# Designing a nanobody against a helical face of Cas2

A protein surface that mixes acidic, basic and hydrophobic side chains poses an awkward problem: a binder has to cover the greasy parts without stranding a charge or crowding a like one. The mostly helical site considered here was such a surface, on the CRISPR-associated endonuclease Cas2 from a Candidatus Aenigmatarchaeota archaeon. All structures and changes in binding came from computation, and none was measured.

Target sequence: MEFIMVFDIPREKGSVQRQVSRLLAKTGAKQIQRSVWKSRELQELIDISSFIRKSGGDARILEERFVF

Starting nanobody: EVQLVESGGGLVQPGGSLRLSCAASGFRNLSKLDAWFRQAPGKEREFVAESVRAAHTLYGASVVGRFTMSRDDSKNTVYLQMNSLRAEDTAVYYCAAAGMQSNYQHWRYWGQGTLVTVSS

Here is the predicted structure of the unmutated complex.
């Protein structure tokens, strides 16, 4: 089962963005868009989304479902 | 039950360093769910650092590059090495651990805090 994390990090918090991107890549997540990543590892996405929110950003985790 | 005890706080001059310790006892999960927070007088509690699953460490924007979190599993202790300290780092520092739930907004276990004062 694949999950999608969509997030928004304030522009002035570039260090948060870099930490998030590095960790997502290291855990094998696949980048779909600038702030949209896909992974099978739900708990890791939850950890990263919590970090984003503690840092002043916002994040959502969705279940991937193909319509077509 | 889990108990967390911080130590290592004190008075230090700007530019100086301190190392905080958080010793845990009881049935503590030593995995990626340990964190440091701080609270300055009149301010809301601020996230400082956390270890996440898979042994990675994440840092708040105000401390990244200056603070380093580490652990010694043989002593059941988590550390926060604080370098290049500034006046704005003055706060009570708390270690925290999450409960078994995945909701990180509800940190269940907290230490009593240790005061760090950065002043000339």
């Amino acid at each position: 089962m694949e999950f999608i994390m969509v997030f928004d990090i304030p522009r002035e918090k570039g260090s948060v963005q870099r930490q998030v991107s590095r960790l997502l890549a290291k855990t094998g997540a696949k980048q779909i868009q600038r702030s949209v990543w896909k992974s099978r590892e739900l708990q890791e996405l939850i950890d990263i989304s919590s970090f984003i929110r503690k840092s002043g950003g916002d994040a959502r985790i969705l279940e991937e479902r193909f319509v077509f | 039950e889990v108990q967390l005890v911080e130590s290592g706080g004190g008075l230090v001059q700007p530019g100086g360093s301190l190392r905080l310790s958080c010793a845990a006892s009881g049935f503590r999960n030593l995995s990626k769910l340990d964190a440091w927070f701080r609270q300055a007088p009149g301010k809301e509690r601020e996230f400082v650092a956390e270890s996440v699953r898979a042994a990675h460490t994440l840092y708040g924007a105000s401390v990244v590059g200056r603070f380093t979190m580490s652990r010694d599993d043989s002593k059941n202790t988590v550390y926060l090495q604080m370098n290049s300290l500034r006046a704005e780092d003055t706060a009570v520092y708390y270690c925290a651990a999450a409960g078994m739930q995945s909701n990180y907004q509800h940190w269940r276990y907290w230490g009593q805090g240790t005061l760090v004062t950065v002043s000339s």

Residues are numbered sequentially along each chain, without an antibody numbering scheme. Every substitution was made in the nanobody, on the best design so far, called the template.

In the starting model, CDR2 supplied most of the contacts. Its E50 and R53 formed salt bridges with target K54 and D47, while L58 rested on target L23 and F51. Framework residues F37 and F47 and CDR3 residue Y104 also met the target.

## 1. S102L

S102L was expected to reduce affinity. The CDR3 serine had only grazed target Q43, and the leucine variant could not be placed on the target with confidence. A larger, nonpolar side chain may have suited this polar edge poorly. The starting design remained the template.

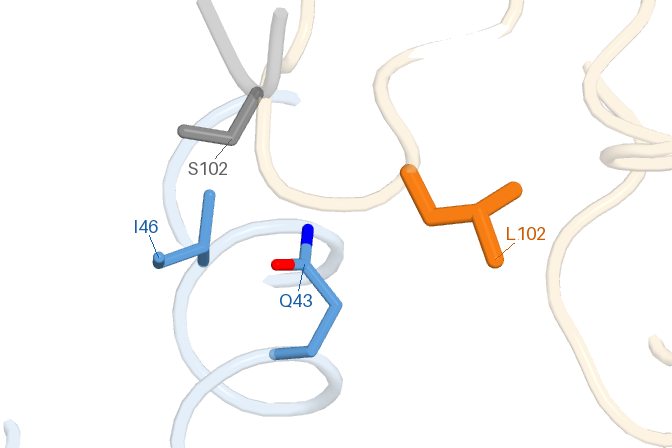
S102L near target Q43 and I46, overlaid on the earlier pose, with the old side chain gray, the new one orange and target residues blue. Dashes in these pictures mark polar contacts in a single prediction; some don't hold up in repeat predictions, and the text doesn't count them.

## 2. W107L

With W107L, predicted affinity rose sharply. The CDR3 tryptophan had brushed target K54, whereas leucine made no lasting contact, and framework A61 now lay against target K13. Removing the bulky ring possibly let the nanobody settle more favorably. This variant became the template.

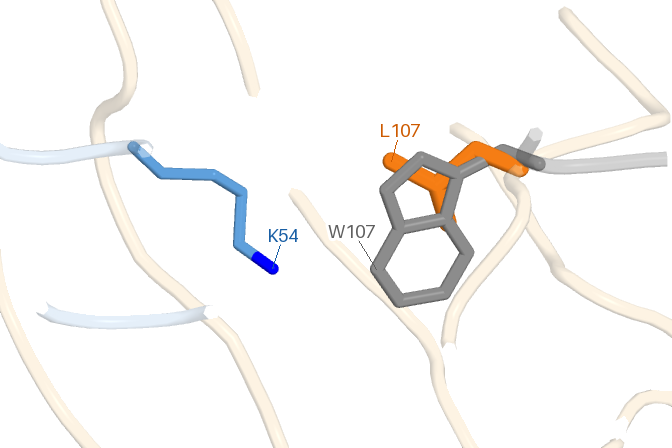
W107L beside target K54.

## 3. E50G+Y59F

E50G+Y59F was expected to reduce affinity greatly, and it left the binding pose uncertain. In CDR2, E50 had paired with target K54 and leaned on F51, neither of which a glycine side chain could do. Y59 had hydrogen-bonded to target Q19 through its backbone, which phenylalanine retained. That made E50G the likelier cause, although the two were not separated here.

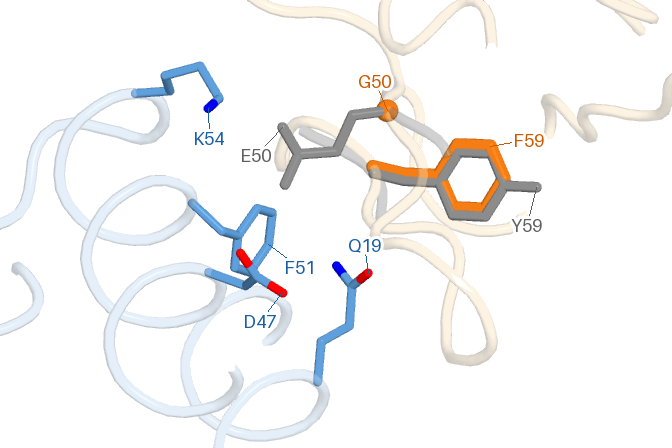
E50G+Y59F overlaid on the earlier pose, with target Q19, D47, F51 and K54.

## 4. R53I+L58Q

A large predicted loss of affinity followed R53I+L58Q. R53 had lain against target Q43 and formed a salt bridge with D47, while L58 had covered target L23 and F51. No reliable pose emerged. The pair put a hydrocarbon opposite an acid and a polar amide opposite a hydrophobic patch, so either could have been responsible.

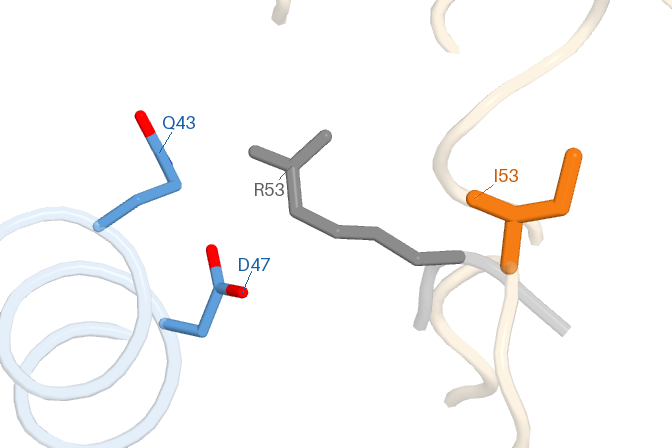
R53I overlaid on the earlier pose, with target Q43 and D47.

## 5. L33K

L33K lowered the expected affinity. The CDR1 leucine had made no persistent contact, but lysine brought a positive charge near target K54, suggesting repulsion. The interface also shifted: Y104 gained packing and a hydrogen bond with target Q43, and Q105 met target I46, while R53 lost its contact with Q43 and A61 left K13. The template was kept.

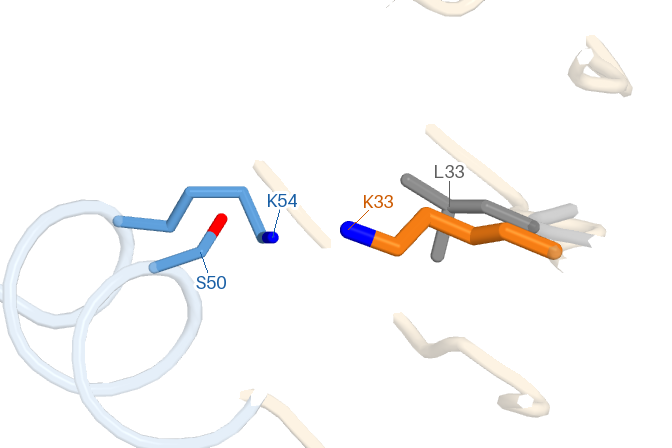
L33K with target S50 and K54.

## 6. L58Y+Y59F

For L58Y+Y59F, affinity was predicted to fall steeply, and the model gave no dependable pose. Tyrosine may have been too large or too polar for the place where L58 had met target L23 and F51. Y59F could in principle have preserved the backbone bond to target Q19, but its share of the loss was unknown.

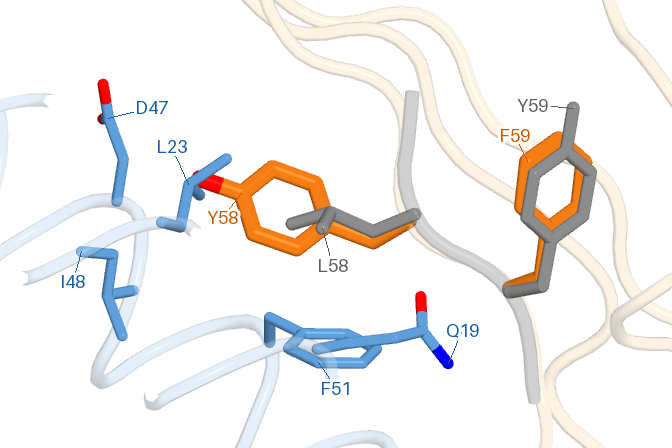
L58Y+Y59F with target Q19, L23, D47, I48 and F51.

## 7. S31G+H106D

S31G+H106D was expected to enhance affinity. Neither position, in CDR1 and CDR3 respectively, held a steady contact before or after, so the contacts did not explain the gain. Loop shape or overall charge may have mattered, and neither substitution could be credited alone. Both were carried into the new template.

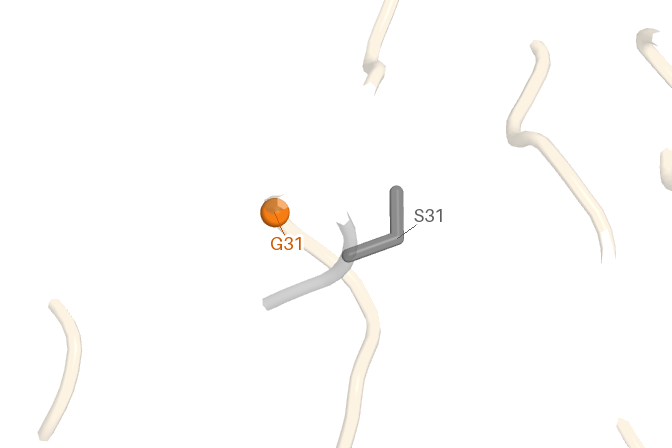
S31G, with no target residue close enough to be drawn.

## 8. H56L

Predicted affinity dropped with H56L. Both histidine and leucine sat against target L23, so a more hydrophobic residue at this CDR2 position brought no new partner. Elsewhere, Q105 lost a hydrogen bond to target D47. Histidine's flat, polar ring may have fitted this spot better, and it was retained.

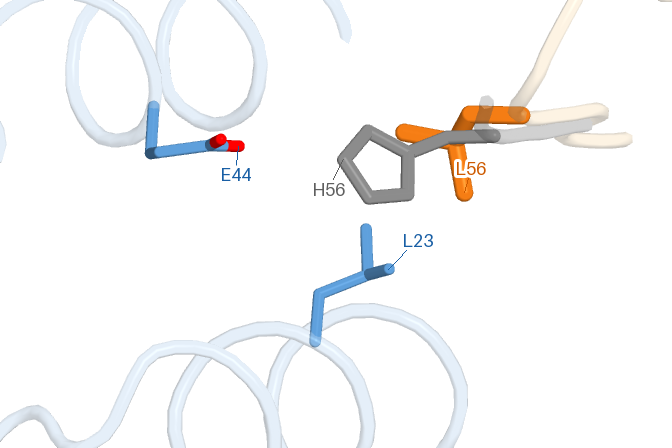
H56L with target L23 and E44.

## 9. L33K

On the updated template, L33K was expected to reduce affinity severely. Once again, a leucine with no stable contact gave way to a lysine close to target K54. Seeing the same arrangement in two backgrounds strengthened the case for charge repulsion.

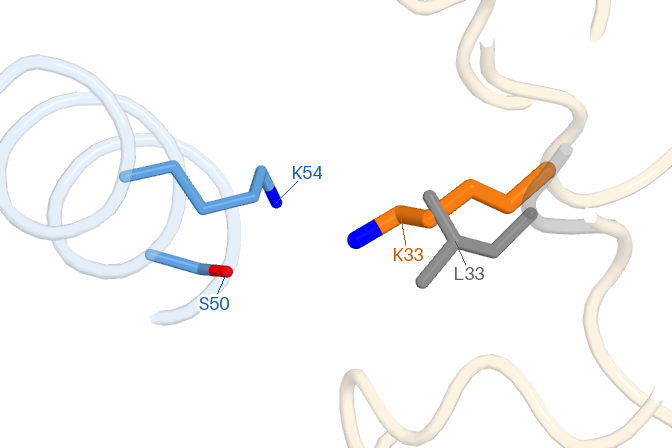
L33K in the updated template, with target S50 and K54.

## 10. E50I+T57V

E50I+T57V brought a large drop in expected affinity, with no trustworthy pose. Isoleucine could not replace the salt bridge from E50 to target K54. T57, also in CDR2, had only skimmed target Q19, and valine kept its shape while removing its hydroxyl. The lost charge seemed the more probable cause, though T57V was not tested alone.

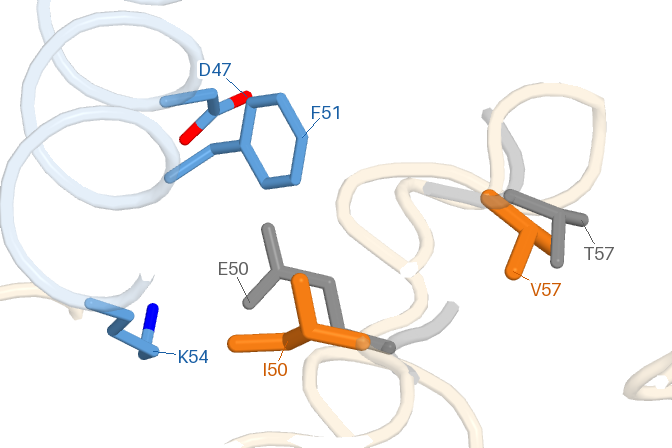
E50I+T57V overlaid on the earlier pose, with target D47, F51 and K54.

## 11. R53G

R53G alone was predicted to weaken binding greatly, leaving the pose unresolved. Glycine removed both the chain that had rested on target Q43 and the charged group that had paired with D47. This showed that the model depended on position 53, without distinguishing bulk from charge.

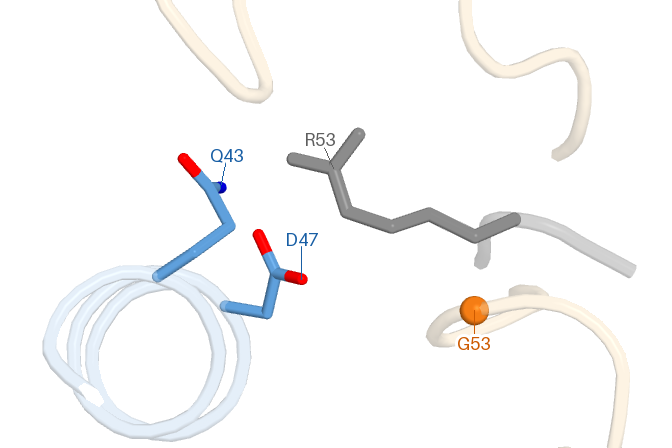
R53G with target Q43 and D47.

## 12. R53Y

Expected affinity also fell sharply with R53Y. Tyrosine held no consistent contact where arginine had engaged target Q43 and D47, and a new contact between H56 and target K26 did not compensate. Since a large neutral residue fared badly too, arginine's positive charge and reach probably mattered more than bulk.

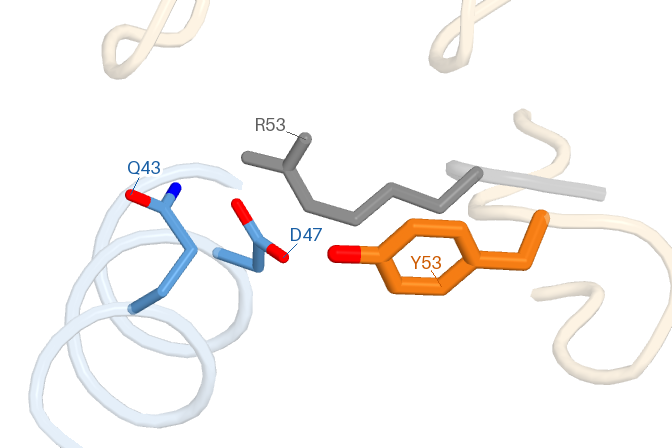
R53Y with target Q43 and D47.

## 13. E50V

E50V was expected to reduce affinity substantially, and its placement on the target was uncertain. Short, neutral valine could not pair with target K54 as glutamate had. This single substitution suggested that losing E50 was enough to account for the earlier double variants that replaced it.

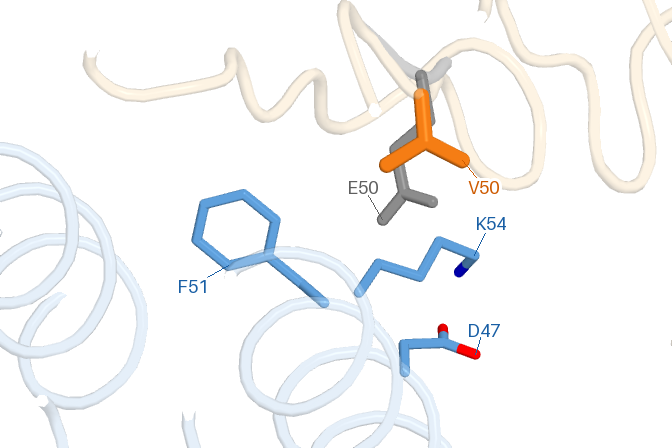
E50V overlaid on the earlier pose, with target D47, F51 and K54.

## 14. Q105G

Q105G left predicted affinity essentially unchanged. The CDR3 glutamine had hydrogen-bonded to target D47 and K54 and rested on S50, whereas glycine merely brushed S50. Those bonds apparently added little, perhaps because water could satisfy the same groups. That also made the lost Q105 bond a weak explanation for the H56L result. The template kept Q105.

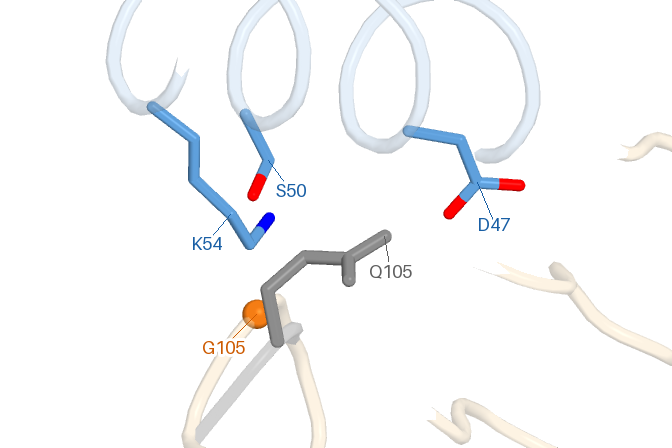
Q105G with target D47, S50 and K54.

## 15. E50F+L58Q

With E50F+L58Q, the expected loss of affinity was large, and no convincing pose was found. Phenylalanine offered bulk but no counter-charge for target K54, and glutamine replaced the leucine covering target L23 and F51. Because replacing E50 alone had been so costly, this variant said little about position 58.

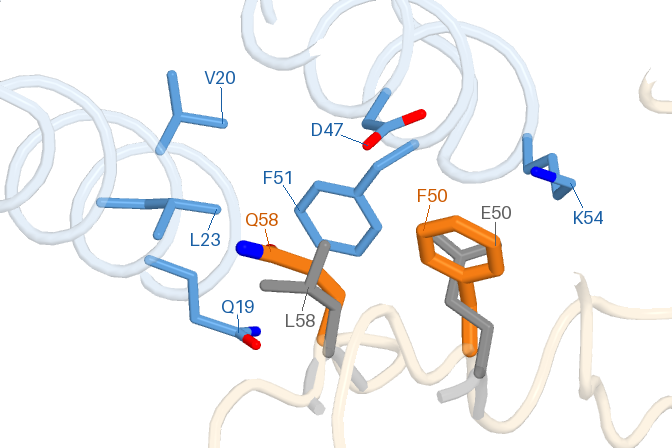
E50F+L58Q overlaid on the earlier pose, with target Q19, V20, L23, D47, F51 and K54.

## 16. H56L+Q105G

H56L+Q105G was expected to lower affinity. Leucine maintained the contact with target L23, while glycine gave up the hydrogen bonds to target D47 and K54 and only grazed S50 and K54. E50 gained some packing against K54. The single variants pointed to H56L as the main source of the loss.

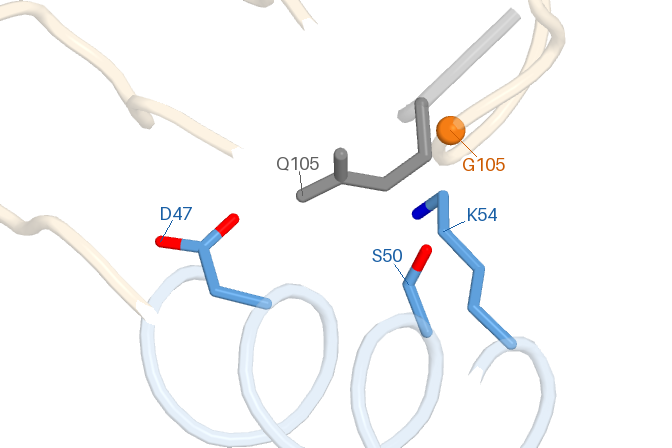
Q105G in the double variant, with target D47, S50 and K54.

## 17. Y104G

Y104G raised the predicted affinity. In the template, this CDR3 tyrosine had made only glancing contact with target Q43 and I46, and glycine made no steady contact at all. Removing a poorly engaged ring may have relieved crowding or freed the loop. The variant became the template.

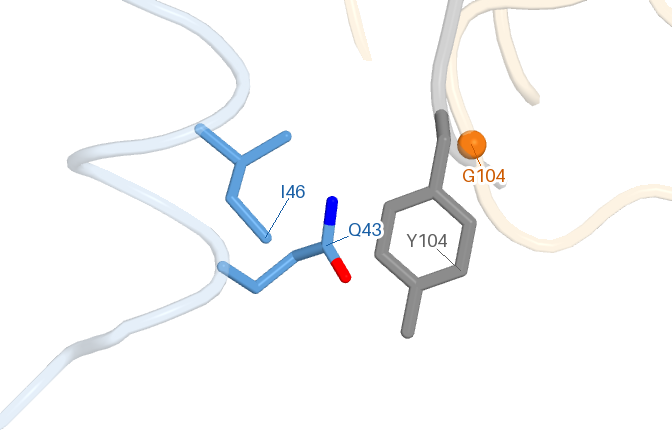
Y104G with target Q43 and I46.

## 18. N103S+L107Y

N103S+L107Y was expected to reduce affinity. In CDR3, N103 had skimmed target Q43, and serine lightly touched both Q43 and I46. Tyrosine at 107 formed a hydrogen bond to target K54 where leucine had had no regular partner. The loss fitted the earlier benefit of removing an aromatic ring at 107, but N103S could also have contributed. Neither was kept.

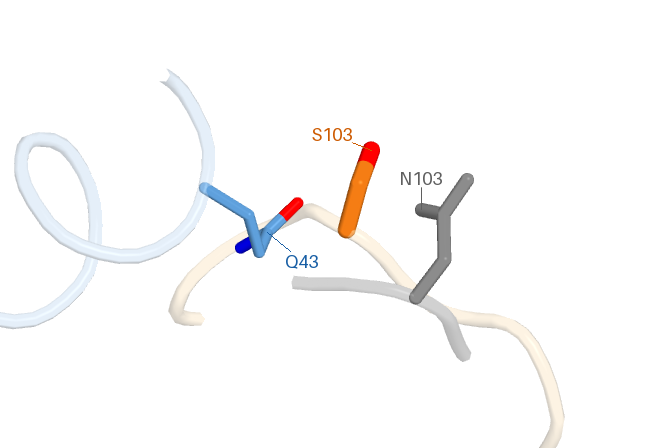
N103S beside target Q43.

## What the predictions favored

The best design was the template from variant 17, carrying S31G+Y104G+H106D+W107L. It had a confidently modelled interface and was expected to bind far more tightly than the starting nanobody.

Final sequence: EVQLVESGGGLVQPGGSLRLSCAASGFRNLGKLDAWFRQAPGKEREFVAESVRAAHTLYGASVVGRFTMSRDDSKNTVYLQMNSLRAEDTAVYYCAAAGMQSNGQDLRYWGQGTLVTVSS

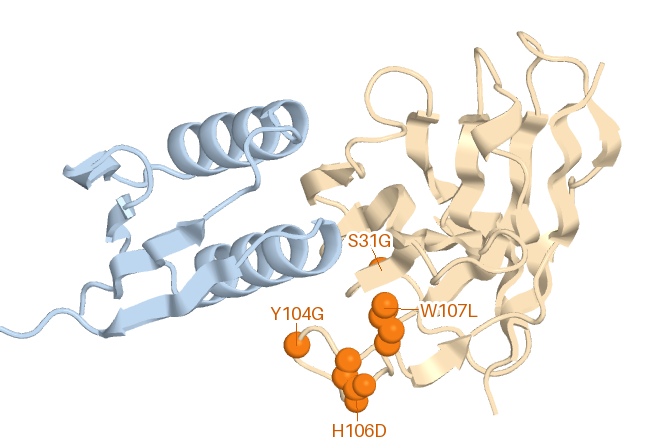
The final complex, with the target pale blue, the nanobody pale orange and side chains that differ from the start shown as orange spheres.

Above all, the predictions favored two complementary charges in CDR2: glutamate at 50 for target K54 and arginine at 53 for target D47. Every variant replacing either suffered a large predicted loss. They also preferred histidine to leucine at 56, beside target L23.

Nonpolar packing came from L58 on target L23 and F51, F47 on target F51 and K54, and V52 on target D47. Replacements of L58 fared badly but were only tried in pairs, and F47 and V52 were never varied. The Y59 backbone bond to target Q19 and the A61 contact with target K13 extended the interface, while Q105's hydrogen bonds appeared dispensable.

In CDR3, the predictions favored glycine at 104 and leucine at 107 over aromatic rings that scarcely reached the target, although shrinking S102 was not explored and enlarging it to leucine was unfavorable. G31 and D106 were favored as a pair. The clearest things to avoid were neutral replacements for either salt-bridging residue and a positive charge at 33, next to target K54.